Nanobody designs against an Amphimedon queenslandica death domain-containing protein

An aspartate at the start of a helix, close to a patch of leucines, marked the nanobody (VHH) site on this death domain-containing protein from the sponge Amphimedon queenslandica. All structures and binding effects were computed with a model, and none was measured.

Target sequence: PVESNNGTQIKQVNHQSSDKNLLDKEPKLKDLHRLFDSSAAHFLTIGTALDVEVDDLSHSEKSTSDKLRAVFKRWIDSNEGVTWRNALKVCEDYPEKFGKVKAGVDKFLESDRALKEYLK

Starting nanobody: QVQLVESGGGLVRPGGSLRLSCAASGSSISGFVLGWYRQAPGKQRELVARILGEVLTEYADSVKGRFTISRDNAKNAVYLQMNSLKPEDTAVYYCNAYSPLRPELDYWGQGTQVTVSS

Here is the predicted structure of the unmutated complex.
Amino acid sequence: PVESNNGTQIKQVNHQSSDKNLLDKEPKLKDLHRLFDSSAAHFLTIGTALDVEVDDLSHSEKSTSDKLRAVFKRWIDSNEGVTWRNALKVCEDYPEKFGKVKAGVDKFLESDRALKEYLK
Amino acid sequence: QVQLVESGGGLVRPGGSLRLSCAASGSSISGFVLGWYRQAPGKQRELVARILGEVLTEYADSVKGRFTISRDNAKNAVYLQMNSLKPEDTAVYYCNAYSPLRPELDYWGQGTQVTVSS
């Protein structure tokens, strides 16, 4: 707690339940781009699902990987619902497009690296 | 469902050592945050140590340097080595495992008594 009530124990924790829930943490652009890149061709679906403007990207000469990165950057910069929960919801809502991506995200979020980066 | 069973508690003199074990059954605890908590009579349960992943550990200030938490995923177990025990360490010690992706999956053992007394 520093800002939260009584988080001087371990966590400093801040809040018991919310500090423990990795799905409520904000994804970093580097992790989103890396984990979703195999499905970069579906950047329009991702943008629409996250309510991110994509019309100019569909006509751009950039690679789909670069367009995907732009979608995620716009989402993060919007500060609206930027959580791992919502990133996973896109995968869950379009399983035929993102089933392998969902498996990779799940594996990453269980990894020591994710725990260190997002849960400390 | 995960069931946690602690063992290794007992009576020990000040300065002595004990090693607590917590065996998990039902499902793997790989991916869980694992911890040891303790509760002395009339006091609130407090965190003693926890391990996030394989190497990231956190300890209460009162036990740093004396206690060591470790995990063994192959045996589905977590351990607490307690050295240089003091009467203030007397408590029931509980093992905890929770999933950081699904924190409603939050499991506790029934506890094991540690008594440090002359």

Numbering is sequential along each chain and follows no antibody scheme. Substitutions were always in the nanobody, each design being made from the best so far, the parent.

At the start, CDR2 residue E54 made a backbone hydrogen bond to the aspartate, target D112, while L52 and L56 lay against target L119 and K116, respectively. In CDR3, P100 and L101 covered the leucine patch (target L22, L23, L109, L115 and L119), and P100 paired its backbone with that of target L22. Nanobody D106 formed a salt bridge with target K20.

1. Y98Q replaced the CDR3 tyrosine that rested against target K20. The variant was predicted to bind less tightly than the parent and could not be placed reliably on the target. Glutamine probably lacked the broad surface that a ring offers to the hydrocarbon part of a lysine. The parent was kept.

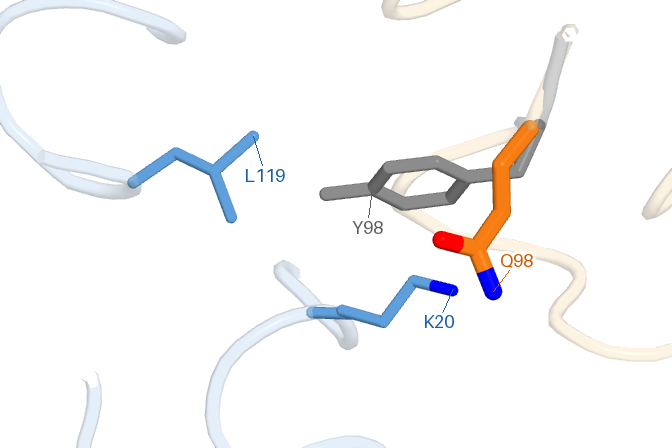
Y98Q overlaid on the parent's pose near target K20 and L119, with the old side chain in gray, the new one in orange and target residues in blue. Dashes in these pictures mark polar contacts in a single prediction; the text counts only contacts that most of the models share.

2. G31V/Y98H changed a CDR1 glycine with no stable contact and the same tyrosine beside target K20. The predicted consequence was weakened binding, and the design was dropped. Its placement was again uncertain. Histidine's smaller, more polar ring may have been a poor stand-in for tyrosine, although G31V could also have contributed.

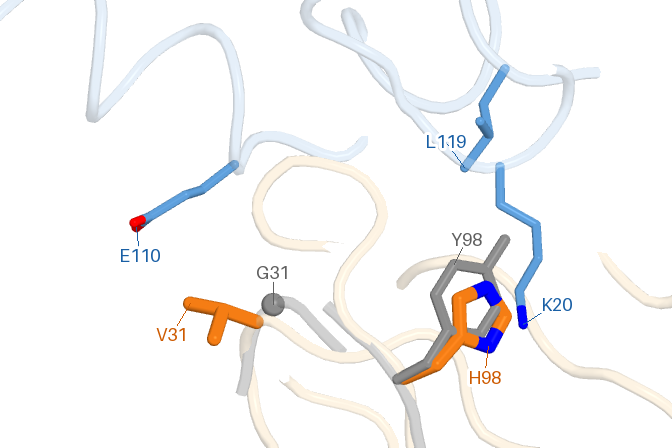
G31V/Y98H overlaid on the parent's pose, with target K20, E110 and L119.

3. G53L/Y98W/L105R altered a CDR2 glycine that grazed target D112 and L115, the tyrosine on target K20, and a CDR3 leucine with no lasting contact. Per the model, binding moved upward, and this became the parent. In a shifted pose, L53 lay against target E110, S111 and L115, and the backbones of L53, V55 and L56 gained hydrogen bonds to target D112. W98 took over target L119 from L52 and P100, while R105 stayed free. Added hydrophobic surface and a closer hold on the aspartate were plausible causes, but no substitution was isolated.

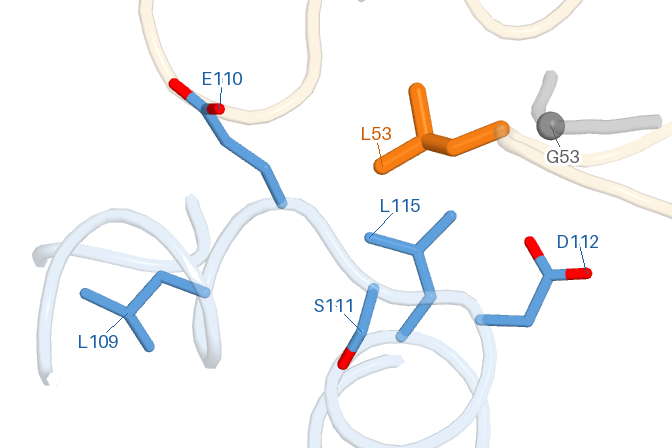
G53L with target L109, E110, S111, D112 and L115.

4. N96S shortened a CDR3 asparagine that had no consistent target contact. The variant was predicted to stick about as well as the parent, which was retained. Serine made no contact either, so the position seemed to matter little in this pose, even though L101 slipped off target L109 and E110.

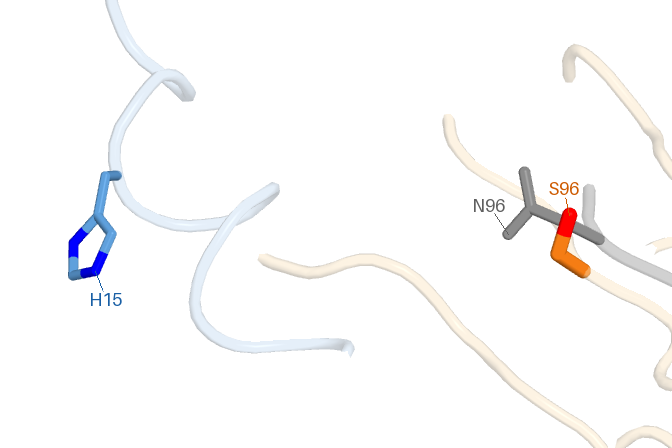
N96S with target H15.

5. R50L/R105L replaced a CDR2 arginine that only brushed target H15 and restored the leucine at position 105, where arginine had found no partner. The change seemed to help predicted binding and was carried forward. Neither leucine engaged the target steadily, the pose moved, and L101 lost target E110. The contacts did not explain the gain.

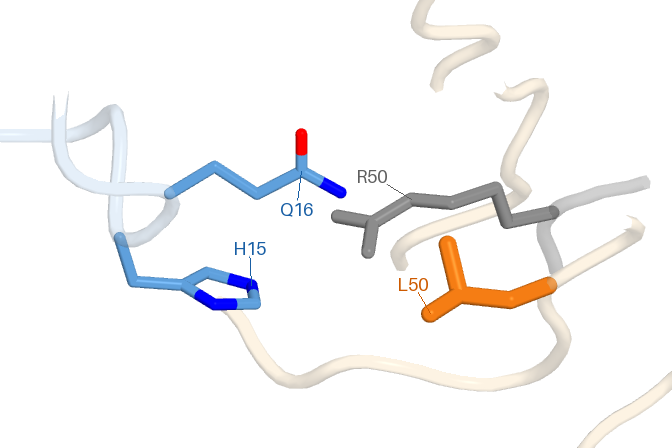
R50L with target H15 and Q16.

6. L52Q/E54D changed neighboring parts of CDR2. L52 had lain against target L115 and K116, while E54 touched target S111 and hydrogen-bonded with target D112 despite their like charges. With these substitutions, the modelled complex seemed far more loosely bound, and the design was discarded. No dependable pose emerged. Glutamine may have spoiled a hydrophobic contact, and the shorter aspartate may have held its negative charge awkwardly near target D112.

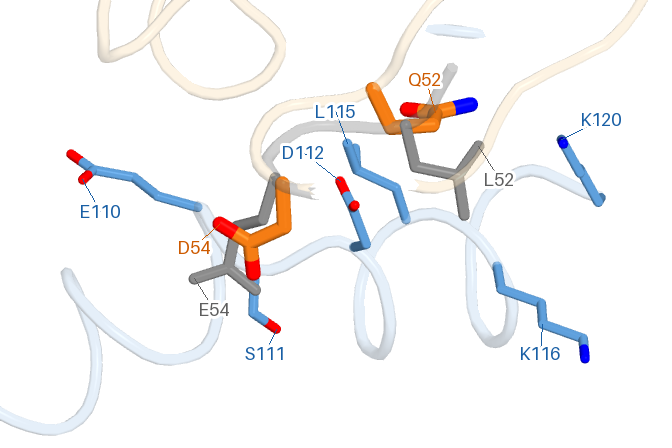
L52Q/E54D overlaid on the parent's pose, with target E110, S111, D112, L115, K116 and K120.

7. L101H/P103I replaced the CDR3 leucine on target L22 and L23 and the proline on target S18 and N21. The variant was predicted to bind less tightly, so the parent stood. In an altered pose, H101 touched target L22, L109 and E110 and hydrogen-bonded to the backbone of target L109, while I103 met target K20 and N21. The new bond perhaps failed to repay the cost of a polar ring among leucines, though losing the proline could also have mattered.

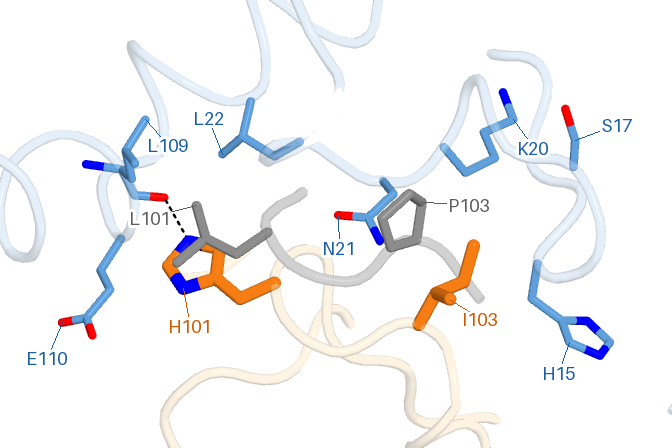
L101H/P103I with target H15, S17, K20, N21, L22, L109 and E110.

8. E54N/P103N removed the negative charge beside target D112 and the proline on target S18 and N21. The predicted consequence was preserved binding, and the parent was unchanged. The pose adjusted, with N54 keeping its backbone bond to target D112 and adding one to the backbone of target E110. N103 hydrogen-bonded to target N21, and L52 and W98 picked up target D112 and L119, respectively. Glutamate thus appeared dispensable, perhaps because the main chain did much of the work at position 54.

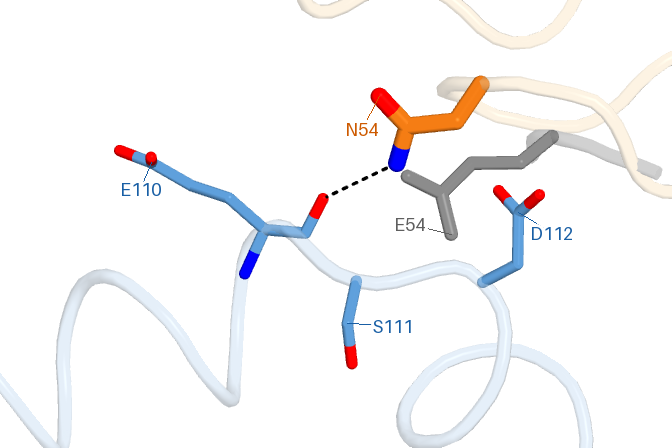
E54N with target E110, S111 and D112.

9. N96S/P100R/D106T altered CDR3, where N96 had no regular partner and nanobody D106 skimmed target N14. P100 had rested on target L115 and shared a backbone hydrogen bond with target L22. Per the model, binding moved sharply downward, and the design was rejected. The variant had no well-defined position on the target. Since N96S alone had been neutral earlier, suspicion fell on the others, especially P100R, which put a long, charged residue at the leucine patch.

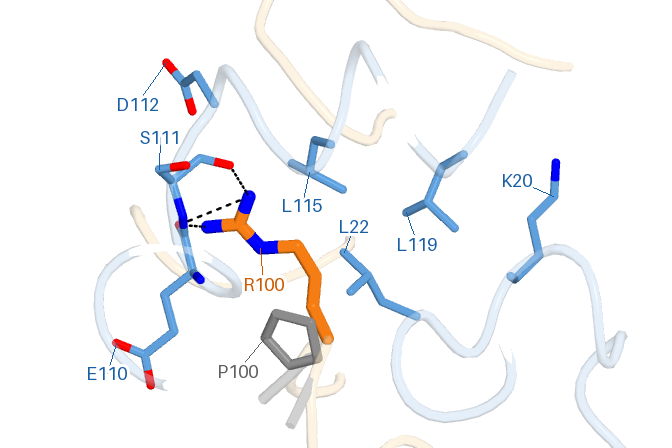
P100R overlaid on the parent's pose, with target K20, L22, E110, S111, D112, L115 and L119.

10. L52Y/Y107Q exchanged the CDR2 leucine on target L115 and K116 and a CDR3 tyrosine with no stable contact. The variant was predicted to stick worse than the parent and was set aside. Y52 kept target L115, but the pose shifted and both it and L56 lost target K116. Q107 remained unengaged. The larger ring may have displaced CDR2, although an indirect effect of Y107Q was possible.

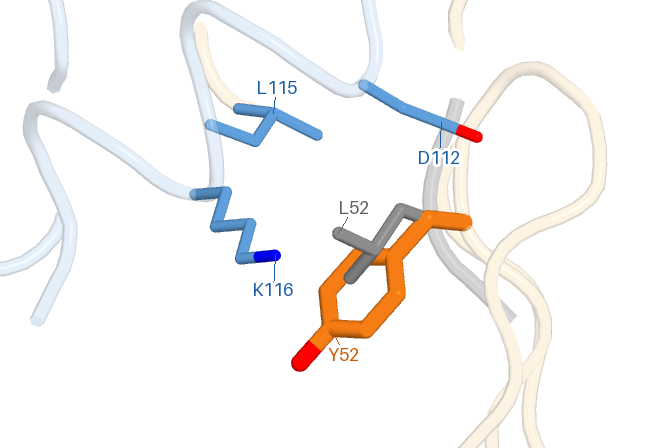
L52Y with target D112, L115 and K116.

11. P103K put a lysine in place of the CDR3 proline on target S18 and N21. The change seemed to do essentially nothing to predicted binding and was not adopted. As the pose moved, K103 lay against target N21 and W98 reached target L119. In this arrangement, position 103 faced a polar loop that apparently tolerated a flexible, polar side chain.

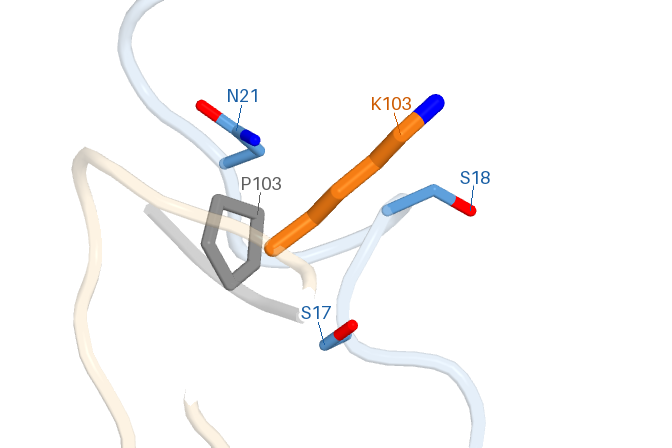
P103K, with the parent overlaid on the new pose, beside target S17, S18 and N21.

12. L56F enlarged the CDR2 leucine that contacted target D112 and K116 and bonded to the aspartate through its backbone. With L56F, the modelled complex seemed more tightly bound, and this became the parent. F56 kept the same contacts, while a shift in pose brought L52 against target D112. The flat ring probably covered the hydrocarbon stretch of target K116 better than leucine had.

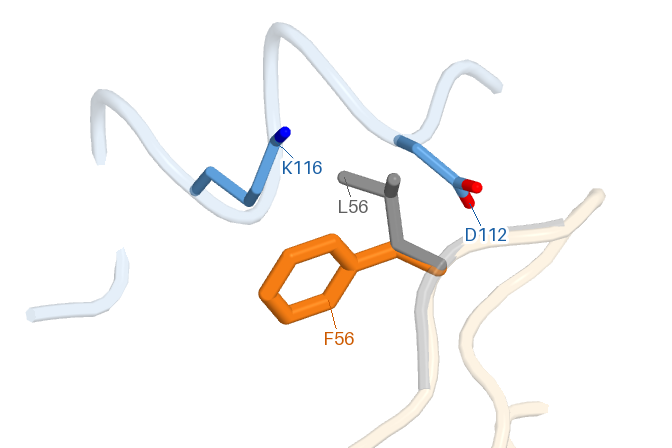
L56F, with the parent overlaid on the new pose, beside target D112 and K116.

13. L50R/V55G restored arginine at CDR2 position 50, where leucine by then touched target V13, and removed a valine whose backbone bonded to target D112. The variant was predicted to bind more tightly and was carried forward. In the new pose, R50 formed a salt bridge with target D19 and a hydrogen bond to its backbone, while G55 kept the bond to target D112. N96 hydrogen-bonded to target K20, and L101 gained target D106 and L109. P100 gave up its backbone bond to target L22, L53 left target L115, and W98 left target H15. Arginine had lacked an acidic partner before design 5, and glycine's flexibility or the intervening L56F may have let it reach one.

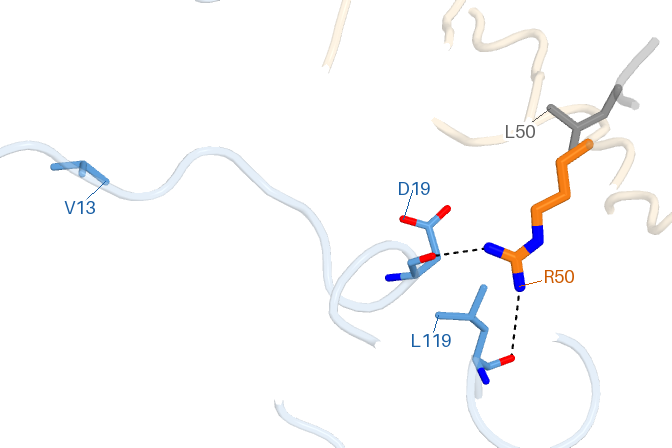
L50R with target V13, D19 and L119.

14. N96S/L101I changed the CDR3 asparagine now bonded to target K20 and the leucine on target D106, L109 and E110. The predicted consequence was greatly weakened binding, and the parent was kept. S96 scarcely reached target K20, and I101 traded target D106 for L23. The pose shifted, restoring the bond from P100 to target L22 but breaking the R50 salt bridge. The once harmless N96S may have become costly now that asparagine had a partner, or isoleucine's branching may have fitted badly.

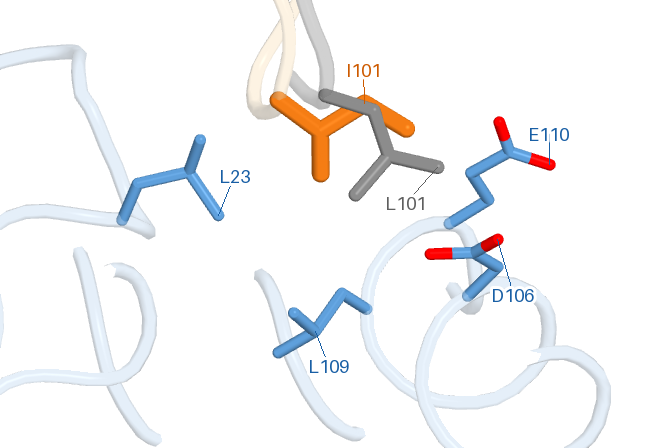
L101I with target L23, D106, L109 and E110.

15. R50N/P100F/L101H replaced the arginine paired with target D19, the proline on target L115, and the leucine on target D106, L109 and E110. Per the model, binding moved steeply downward, and the design was dropped. Its placement was too uncertain to assign contacts. Loss of the salt bridge, added bulk at position 100 and polarity at position 101 were all possible causes.

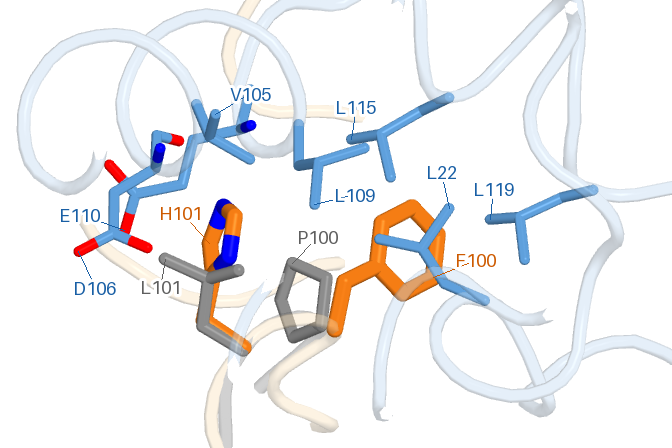
P100F/L101H overlaid on the parent's pose, with target L22, V105, D106, L109, E110, L115 and L119.

16. P103F replaced the CDR3 proline, which in this parent sat against target L23. The variant was predicted to stick far worse and was rejected. F103 lay against target N21 instead. The pose changed, and P100 regained its bond to target L22, but the R50 salt bridge, the bond from N96 to target K20 and the contact of L101 with target D106 were lost. Although an earlier parent had tolerated lysine and asparagine here, this pose apparently needed proline's compactness or rigidity.

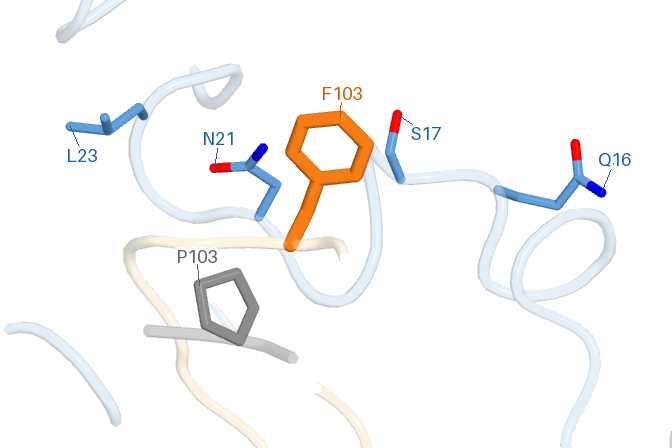
P103F with target Q16, S17, N21 and L23.

17. R50Q/G55D changed the CDR2 arginine paired with target D19 and the glycine whose backbone bonded to target D112. The change seemed to hurt predicted binding and was not kept. Q50 found no steady partner, while D55 retained the backbone bond. P100 again paired with target L22 as the pose moved, but N96 lost target K20, L101 lost target D106, and P103 lost target L23. The missing salt bridge was a likely cause, possibly compounded by another negative charge near target D112.

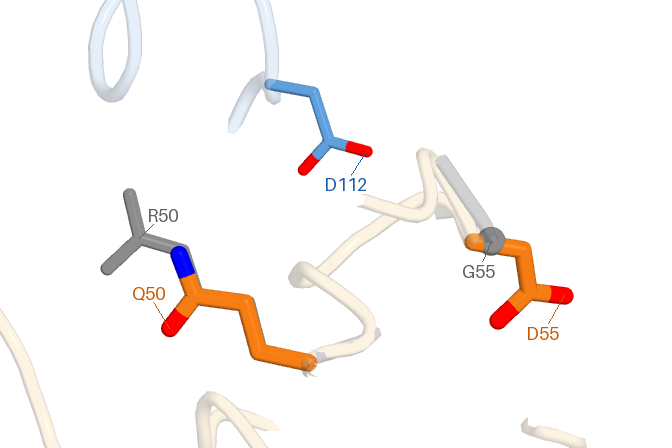
R50Q/G55D, with the parent overlaid on the new pose, beside target D112.

Design 13 was the best overall. It differed from the start by G53L/V55G/L56F/Y98W and was predicted to bind far more tightly, with a confidently modelled interface. Its framework also took part, with Y37 hydrogen-bonded to target D19 and Y94 against target V2.

Final nanobody: QVQLVESGGGLVRPGGSLRLSCAASGSSISGFVLGWYRQAPGKQRELVARILLEGFTEYADSVKGRFTISRDNAKNAVYLQMNSLKPEDTAVYYCNAWSPLRPELDYWGQGTQVTVSS

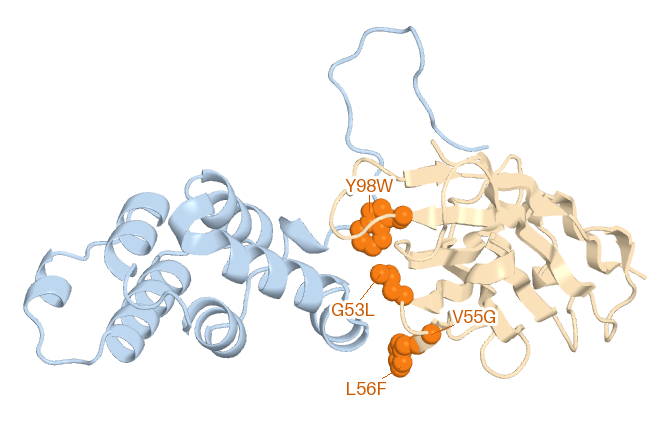
The whole final complex, with the target in pale blue, the nanobody in pale orange and side chains that differ from the start as orange spheres.

The predictions favored a CDR2 that held target D112 through the backbone of residues 53 to 56. Around it, they favored leucine at 52 against target L115, leucine at 53 against target E110, and phenylalanine at 56 over target K116. Position 54 accepted glutamate or asparagine, and glycine suited 55. In CDR3, they favored a large aromatic at 98 between target K20 and L119, with P100, L101 and P103 against target L115, L109 and L23, respectively. The final pose also drew on polar partners: R50 for target D19, and N96 and nanobody D106 for target K20.

The predictions disfavored glutamine at 98 and phenylalanine at 103. Designs with polar or bulkier residues at 52 or 100, histidine or isoleucine at 101, or aspartate at 54 or 55 also fared worse, though always alongside other substitutions. Preferences at 50, 96 and 103 appeared to depend on the pose, and variants that recovered the backbone bond to target L22 at the expense of the salt bridge to target D19 were predicted to bind more weakly.